Side-chain swaps in a nanobody against a bacterial Fido domain protein

The surface covered by the binder was mostly helical, with exposed hydrophobic and aromatic side chains lying among acidic ones. It belonged to a Fido domain-containing protein from bacteria, and the binder was a nanobody with three binding loops, CDR1, CDR2 and CDR3. No binding was measured: every structure and outcome here came from computational prediction.

The target sequence was: MSPKFLSLDDILFIHGEEIITAGGEPNIRDMEGIKACIESPKTTFDGVYLLDLYGMAAAYVSCFVFRHPFIDGNKRTALASCLTFLYLNGFEVNEEHEEELADLVVDLVTKKIDTDFLSDFLRTRSSPIS

The starting nanobody was: QVQLVETGGGLVQAGGSLRLSCAASGRTFSTLVIAWFRQAPGTEREFVALILSPSLTDYADSVKGRFVISRDNDKNMAYLQMNSLKSEDTAIYYCGAIRSARLIIRFYHGNADYWGQGTQVTVSS

Computed backbone of the complex, before any changes:
Amino acid sequence: MSPKFLSLDDILFIHGEEIITAGGEPNIRDMEGIKACIESPKTTFDGVYLLDLYGMAAAYVSCFVFRHPFIDGNKRTALASCLTFLYLNGFEVNEEHEEELADLVVDLVTKKIDTDFLSDFLRTRSSPIS
Amino acid sequence: QVQLVETGGGLVQAGGSLRLSCAASGRTFSTLVIAWFRQAPGTEREFVALILSPSLTDYADSVKGRFVISRDNDKNMAYLQMNSLKSEDTAIYYCGAIRSARLIIRFYHGNADYWGQGTQVTVSS
Repeated sequence: MSPKFLSLDDILFIHGEEIITAGGEPNIRDMEGIKACIESPKTTFDGVYLLDLYGMAAAYVSCFVFRHPFIDGNKRTALASCLTFLYLNGFEVNEEHEEELADLVVDLVTKKIDTDFLSDFLRTRSSPIS
Repeated sequence: QVQLVETGGGLVQAGGSLRLSCAASGRTFSTLVIAWFRQAPGTEREFVALILSPSLTDYADSVKGRFVISRDNDKNMAYLQMNSLKSEDTAIYYCGAIRSARLIIRFYHGNADYWGQGTQVTVSS
């Protein structure tokens, strides 16, 4: 029942893949920022997670795009981490919505939407992996 | 380009063990996500296990608790330790890979970007 969360090694692996595939500086600007992002989905109150699975996925995105802990690839890492987290927990975003999700990450950066909007999008557009 | 070669298949009695190896050549192995698949005659290729980092693995329900996937980035190798084998595990086993964690969903649907030739595993009763 507990979610499978992404570790530091997982985030660094994902970031490295995005840099190799799409280019950019591989360097880390703020390692403590990455560590904070790893912990942000796990926020609790009275020992209970505050976020559901989709809120947790959205929290990864928000943290990477606003804290900006990498030199390059923050949006790409945010999107890949979000999707990977959902996959590991048994859910997928339908293919027709993946481009829309990428656009929403940009809209989050420009504050046209907030994290709650992204969470709701994931909740309504995700389905169990068949 | 990435080339994958599986080894370690063979004949084993039910309850026995085998270890499959996947040797990779070409681009940096440490950035590939690796998975094992299997296909029995007359069936679709199915997902068995995946590994991204040493701490991030996943397994099909049918093999969970019996099979263990691992990787050795220094040797460009991935492994599948198969324990408590059953006749239902008889299949050709394939190593597959993708370049990005965004594509992990392909594994769950029996697909990958790079494939080995496969190695036969036969479990006799």

Residues were numbered sequentially along each chain, not by an antibody scheme. Each variant carried one swap and was compared with the running best, initially the starting nanobody.

The first swap was Ile105Val in CDR3, where the isoleucine lay against target Tyr87, Glu92 and Ile129. With this swap, the running best was predicted to be roughly matched as a binder, and it stayed in place. Valine, one carbon shorter, kept Tyr87 and Glu92 but lost Ile129, while binder Thr31 and Ser53 picked up target Glu17 and Phe13, respectively. A smaller branched hydrophobic residue apparently sufficed.

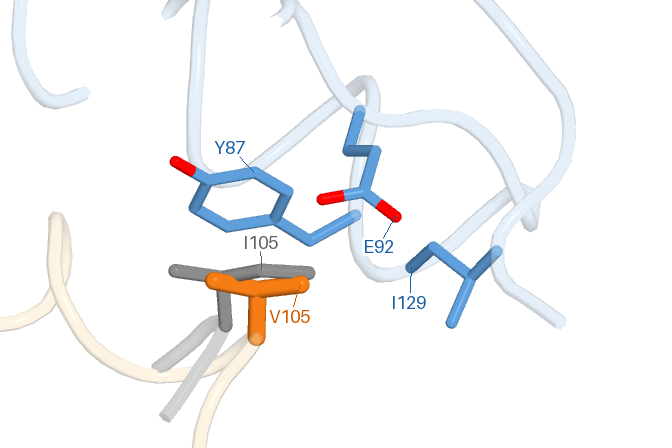
Ile105Val, with the old side chain in gray, the new one in orange, and target Tyr87, Glu92 and Ile129 in blue. In every panel, a dashed line is a polar contact in that particular model; the text counts only contacts that most of the models share.

Leu56Phe changed a CDR2 leucine that rested on target Asp10 and Leu88. The variant was expected to show weaker binding than the running best and was dropped. The ring kept both contacts and added target Leu6 and Thr84, but binder Asp58 lost its salt bridge to target Lys4. The extra bulk may have displaced the loop, at a cost the added contacts did not repay.

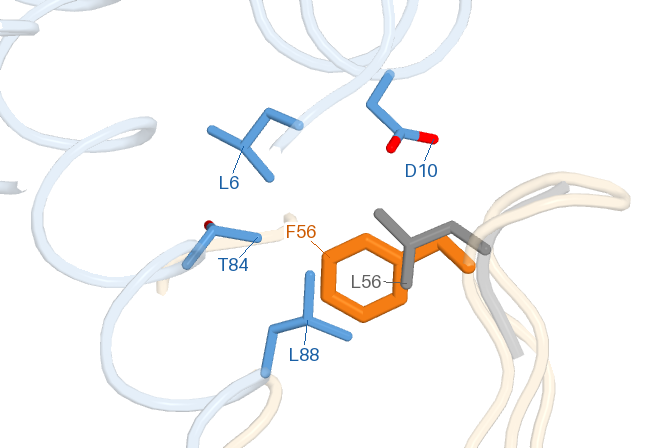
Ile105's fellow binder position 56, showing Leu56Phe with target Leu6, Asp10, Thr84 and Leu88.

Ile105Glu put an acid in place of the isoleucine touching target Tyr87, Glu92 and Ile129. Its predicted standing was far below the running best. The model could not place this variant reliably, so no new contacts could be read. A carboxylate would plausibly be repelled by Glu92 and make a poor partner for the nonpolar surfaces that isoleucine and valine had covered.

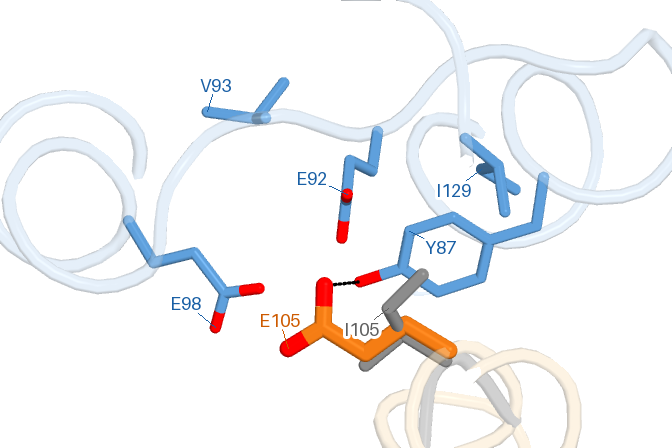
Ile105Glu with target Tyr87, Glu92, Val93, Glu98 and Ile129.

Ile104Leu altered a CDR3 residue that leaned on target Tyr87. According to the prediction, the variant bound better than the running best, and it took over that role. Leucine touched the same tyrosine, so the contacts did not explain the gain. Moving the branch one carbon away from the backbone may have allowed a more comfortable fit against the ring.

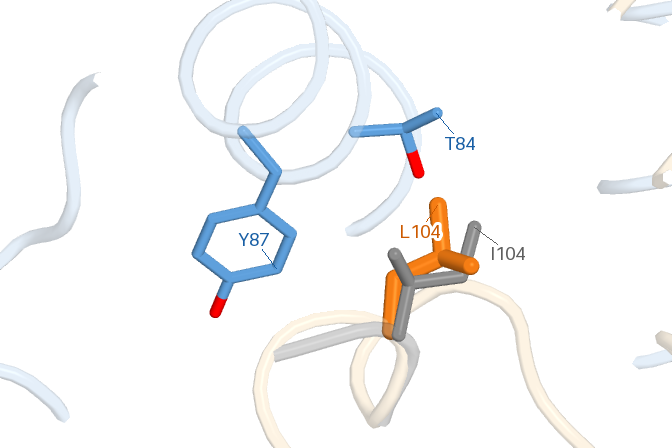
Ile104Leu with target Thr84 and Tyr87.

Leu52Met, made with Leu104 in place, replaced a CDR2 leucine in contact with target Asp10 and Phe13. The swap left the running best about equalled in predicted binding and was not kept. Methionine held both contacts and extended to target Ile14. Its longer reach may have been offset by the cost of ordering a more flexible chain.

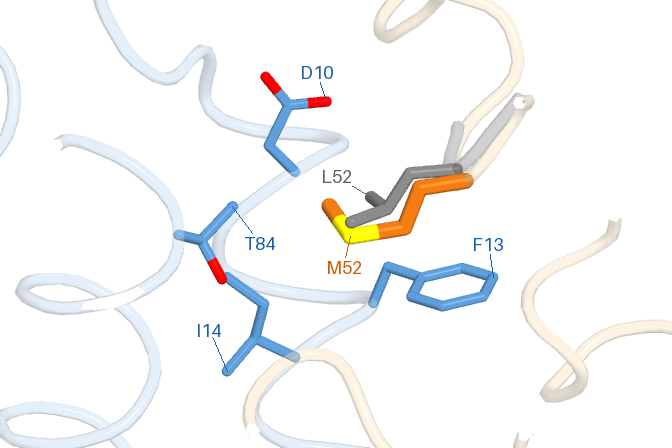
Leu52Met with target Asp10, Phe13, Ile14 and Thr84.

Ser53Thr changed the neighboring serine, which touched target Asp9 and Asp10 and hydrogen-bonded to the latter. Stronger binding was expected of this variant, and it became the running best. Threonine kept the bond to Asp10 and traded the Asp9 contact for Phe13, while the backbone of binder Ala101 gained a hydrogen bond to target Thr84. Threonine probably suited the spot because it offered both a hydroxyl for the acid and a methyl group for the ring.

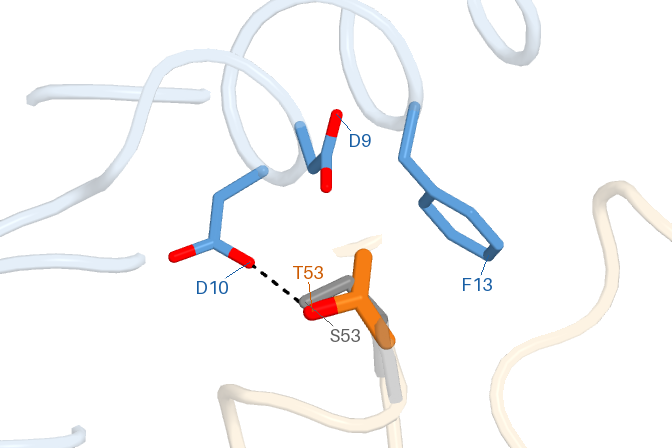
Ser53Thr with target Asp9, Asp10 and Phe13.

Ser100Ile was made in the design carrying Leu104 and Thr53, at a CDR3 serine hydrogen-bonded to target Glu18. Against the running best, its computed standing was much lower. No dependable binding arrangement emerged. Isoleucine could not supply the hydroxyl's hydrogen bond, and it would likely have pressed nonpolar bulk against a charged group.

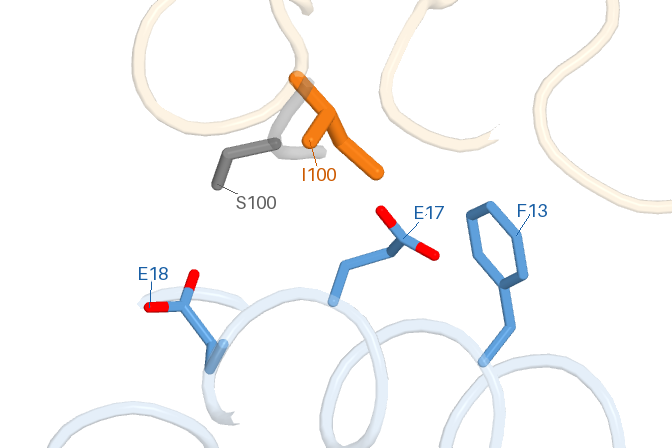
Ser100Ile with target Phe13, Glu17 and Glu18.

Arg102Pro replaced a CDR3 arginine that lay on target Ala80 and made a backbone hydrogen bond to Tyr87. The prediction had this variant binding far worse than the running best. Its position on the target was uncertain. Proline lacks a backbone NH, restricts the loop's shape and has none of arginine's reach or charge, and any of these could have mattered.

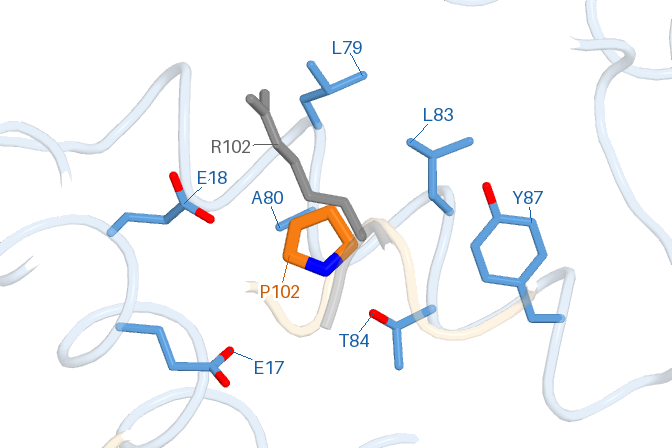
Arg102Pro laid onto the earlier design's pose, with target Glu17, Glu18, Leu79, Ala80, Leu83, Thr84 and Tyr87.

Arg99Lys exchanged one basic residue for another at a CDR3 position that only grazed target Glu17 and Thr21. With lysine there, the running best was predicted to be more or less matched, and it was retained. The lysine just brushed Glu17, and binder Thr31 lost its own contact with that residue. A conservative change to such a peripheral side chain probably had little to disturb.

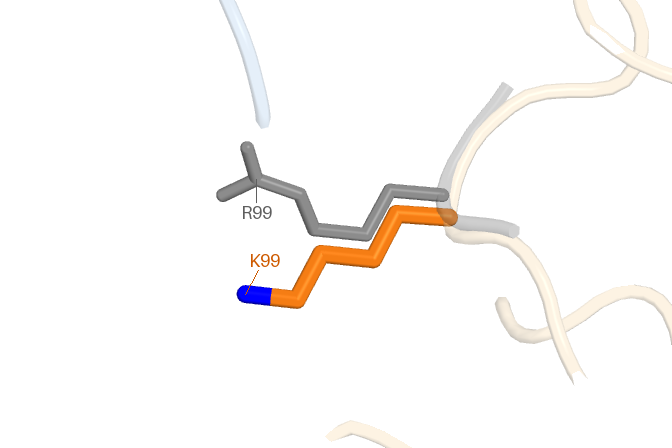
Arg99Lys, with no target residue close enough to be drawn.

Arg102His returned to the arginine that touched target Ala80 and bonded through its backbone to Tyr87. This variant was expected to bind more weakly than the running best and was set aside. Histidine kept both interactions, touched target Leu83 and hydrogen-bonded to Glu18, but binder Ser100 lost its bond to Glu18 and Thr31 lost Glu17. The new bond thus seemed merely to displace an existing one. Together with proline, this suggested that the site preferred a long, positively charged side chain.

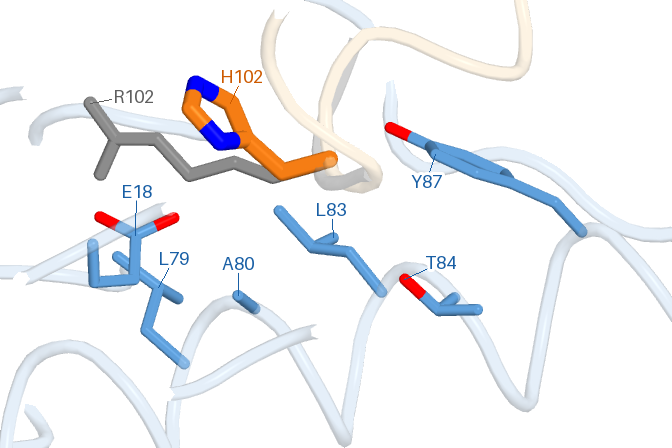
Arg102His with target Glu18, Leu79, Ala80, Leu83, Thr84 and Tyr87.

Asp58Glu lengthened a CDR2 acid that, in the running best, made only glancing contact with target Lys4 and Leu88. In predicted standing it fell far short of that design. The model gave no trustworthy placement, and such faint original contacts did not account for so large an effect. Perhaps the shorter acid helped to shape the loop.

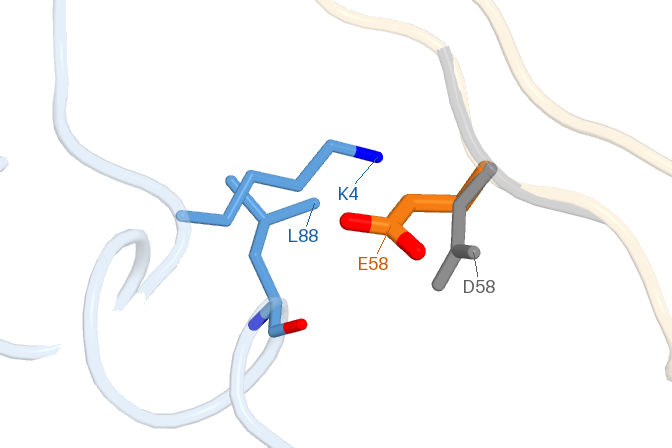
Asp58Glu laid onto the earlier design's pose, with target Lys4 and Leu88.

His109Phe replaced a CDR3 histidine hydrogen-bonded to target Glu92. According to the model, the variant bound much worse than the running best. It could not be docked with any certainty. Phenylalanine retains a ring but has no nitrogen to bond with a carboxylate, so the loss of that polar link was a likely cause.

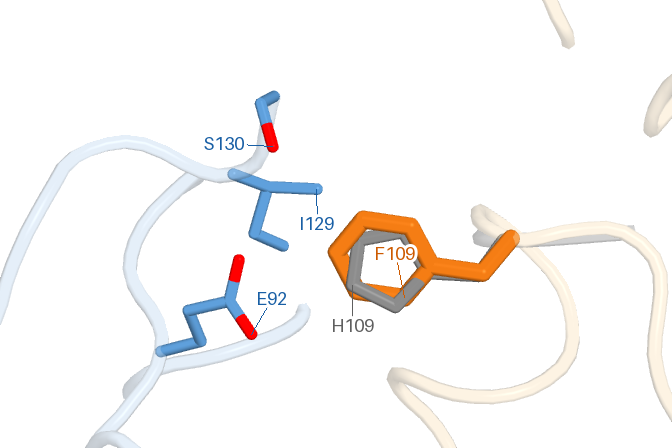
His109Phe laid onto the earlier design's pose, with target Glu92, Ile129 and Ser130.

Leu56Gln introduced an amide where the CDR2 leucine met target Asp10 and Leu88. Set against this swap, the running best was predicted to remain by far the better binder. The variant had no well-defined position on the target. A polar amide was presumably a poor substitute for the hydrophobic contact between the two leucines.

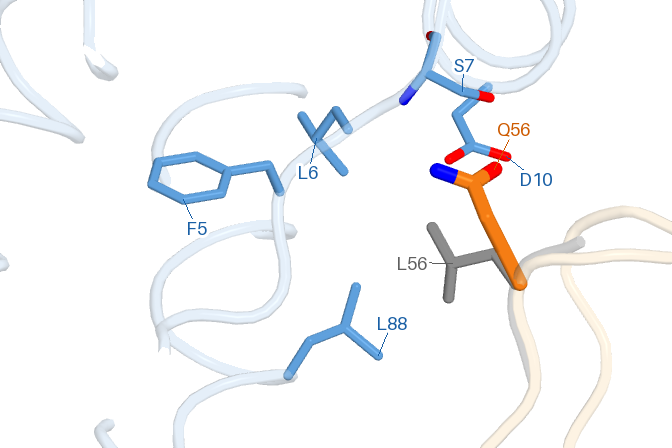
Leu56Gln laid onto the earlier design's pose, with target Phe5, Leu6, Ser7, Asp10 and Leu88.

Tyr108Ile changed a CDR3 tyrosine that lay against target Tyr87 and Ile129. The variant was expected to bind more strongly and became the running best. Isoleucine kept only Tyr87, and contacts shifted across the interface. Binder Thr28, Thr31 and Leu50 gained target Ile20, Gly16 and Tyr87, respectively, while binder Leu52 lost target Asp10, and Ala101 lost both its contact and its backbone bond with target Thr84. Removing the large ring may have let the whole nanobody settle into a better position.

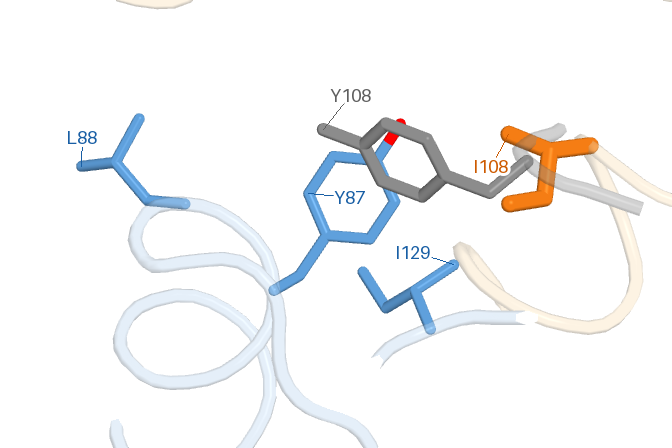
Tyr108Ile with target Tyr87, Leu88 and Ile129.

Leu56Asn, made in the design carrying Leu104, Thr53 and Ile108, put a shorter amide at the leucine touching target Asp10 and Leu88. Its computed standing was far beneath the running best. Asparagine still reached both residues, and binder Thr31 gained target Ile20, but binder Thr53 lost its packing against Asp10, and Arg102 lost target Leu79 and Leu83. Taken with phenylalanine and glutamine, this suggested that the position needed both leucine's nonpolar character and its moderate size.

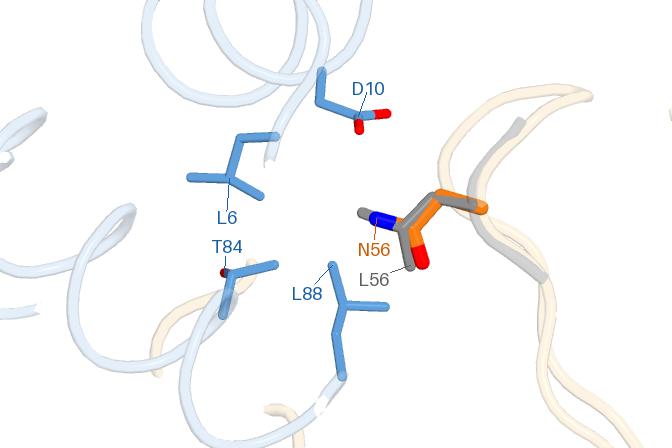
Leu56Asn with target Leu6, Asp10, Thr84 and Leu88.

Arg106His replaced a CDR3 arginine that lay along target Glu95 and formed salt bridges with Glu95 and Glu98. By the prediction, the variant bound about as well as the running best, which was retained. Histidine still touched Glu95 and hydrogen-bonded to Glu98. Binder Thr31 gained target Ile20, and Arg102 lost target Leu79 and Leu83. The salt bridges may have been worth little more than a hydrogen bond, as is common where water competes for charged groups.

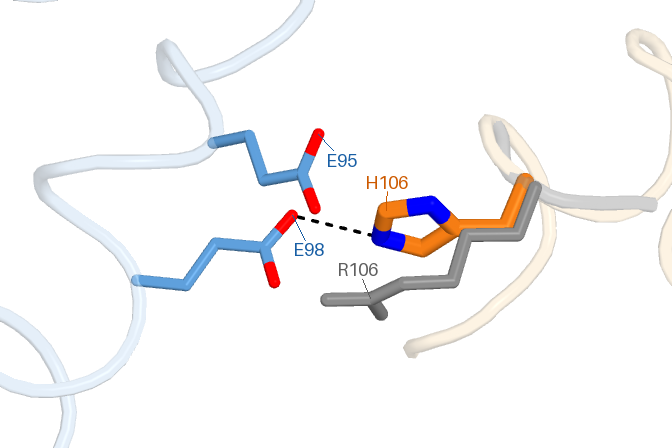
Arg106His with target Glu95 and Glu98.

The best design overall therefore carried Ser53Thr, Ile104Leu and Tyr108Ile. It was predicted to bind far better than the starting nanobody, and its interface was modelled with confidence.

Its sequence was: QVQLVETGGGLVQAGGSLRLSCAASGRTFSTLVIAWFRQAPGTEREFVALILTPSLTDYADSVKGRFVISRDNDKNMAYLQMNSLKSEDTAIYYCGAIRSARLLIRFIHGNADYWGQGTQVTVSS

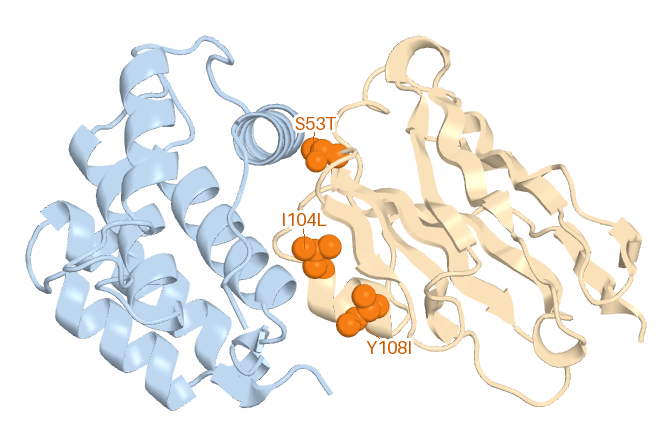
The whole final complex, with the target in pale blue, the binder in pale orange and the side chains that differ from the start as orange spheres.

The predictions favored a binder that surrounded target Tyr87 with aliphatic side chains: leucine at binder position 104, isoleucine or valine at 105, and isoleucine at 108, joined by Leu50. Around target Phe13 and Asp10, where binder Val33 also sat, they favored leucine or methionine at 52 and threonine at 53. Position 56 called for leucine against target Leu88.

The target's acids were best met by polar partners: binder Thr53 for Asp10, Ser100 for Glu18, His109 for Glu92, and arginine or histidine at 106 for Glu95 and Glu98. Arg102 served two purposes in the final model, forming a salt bridge with target Glu18 while lying across Leu79, Ala80 and Leu83. Binder Asp58, by then hydrogen-bonded to target Tyr87, was best left short, whereas position 99 accepted either arginine or lysine. The predictions argued against an acid at 105, an amide or a phenyl ring at 56, proline or histidine at 102, and nonpolar replacements for the hydrogen-bonding residues at 100 and 109.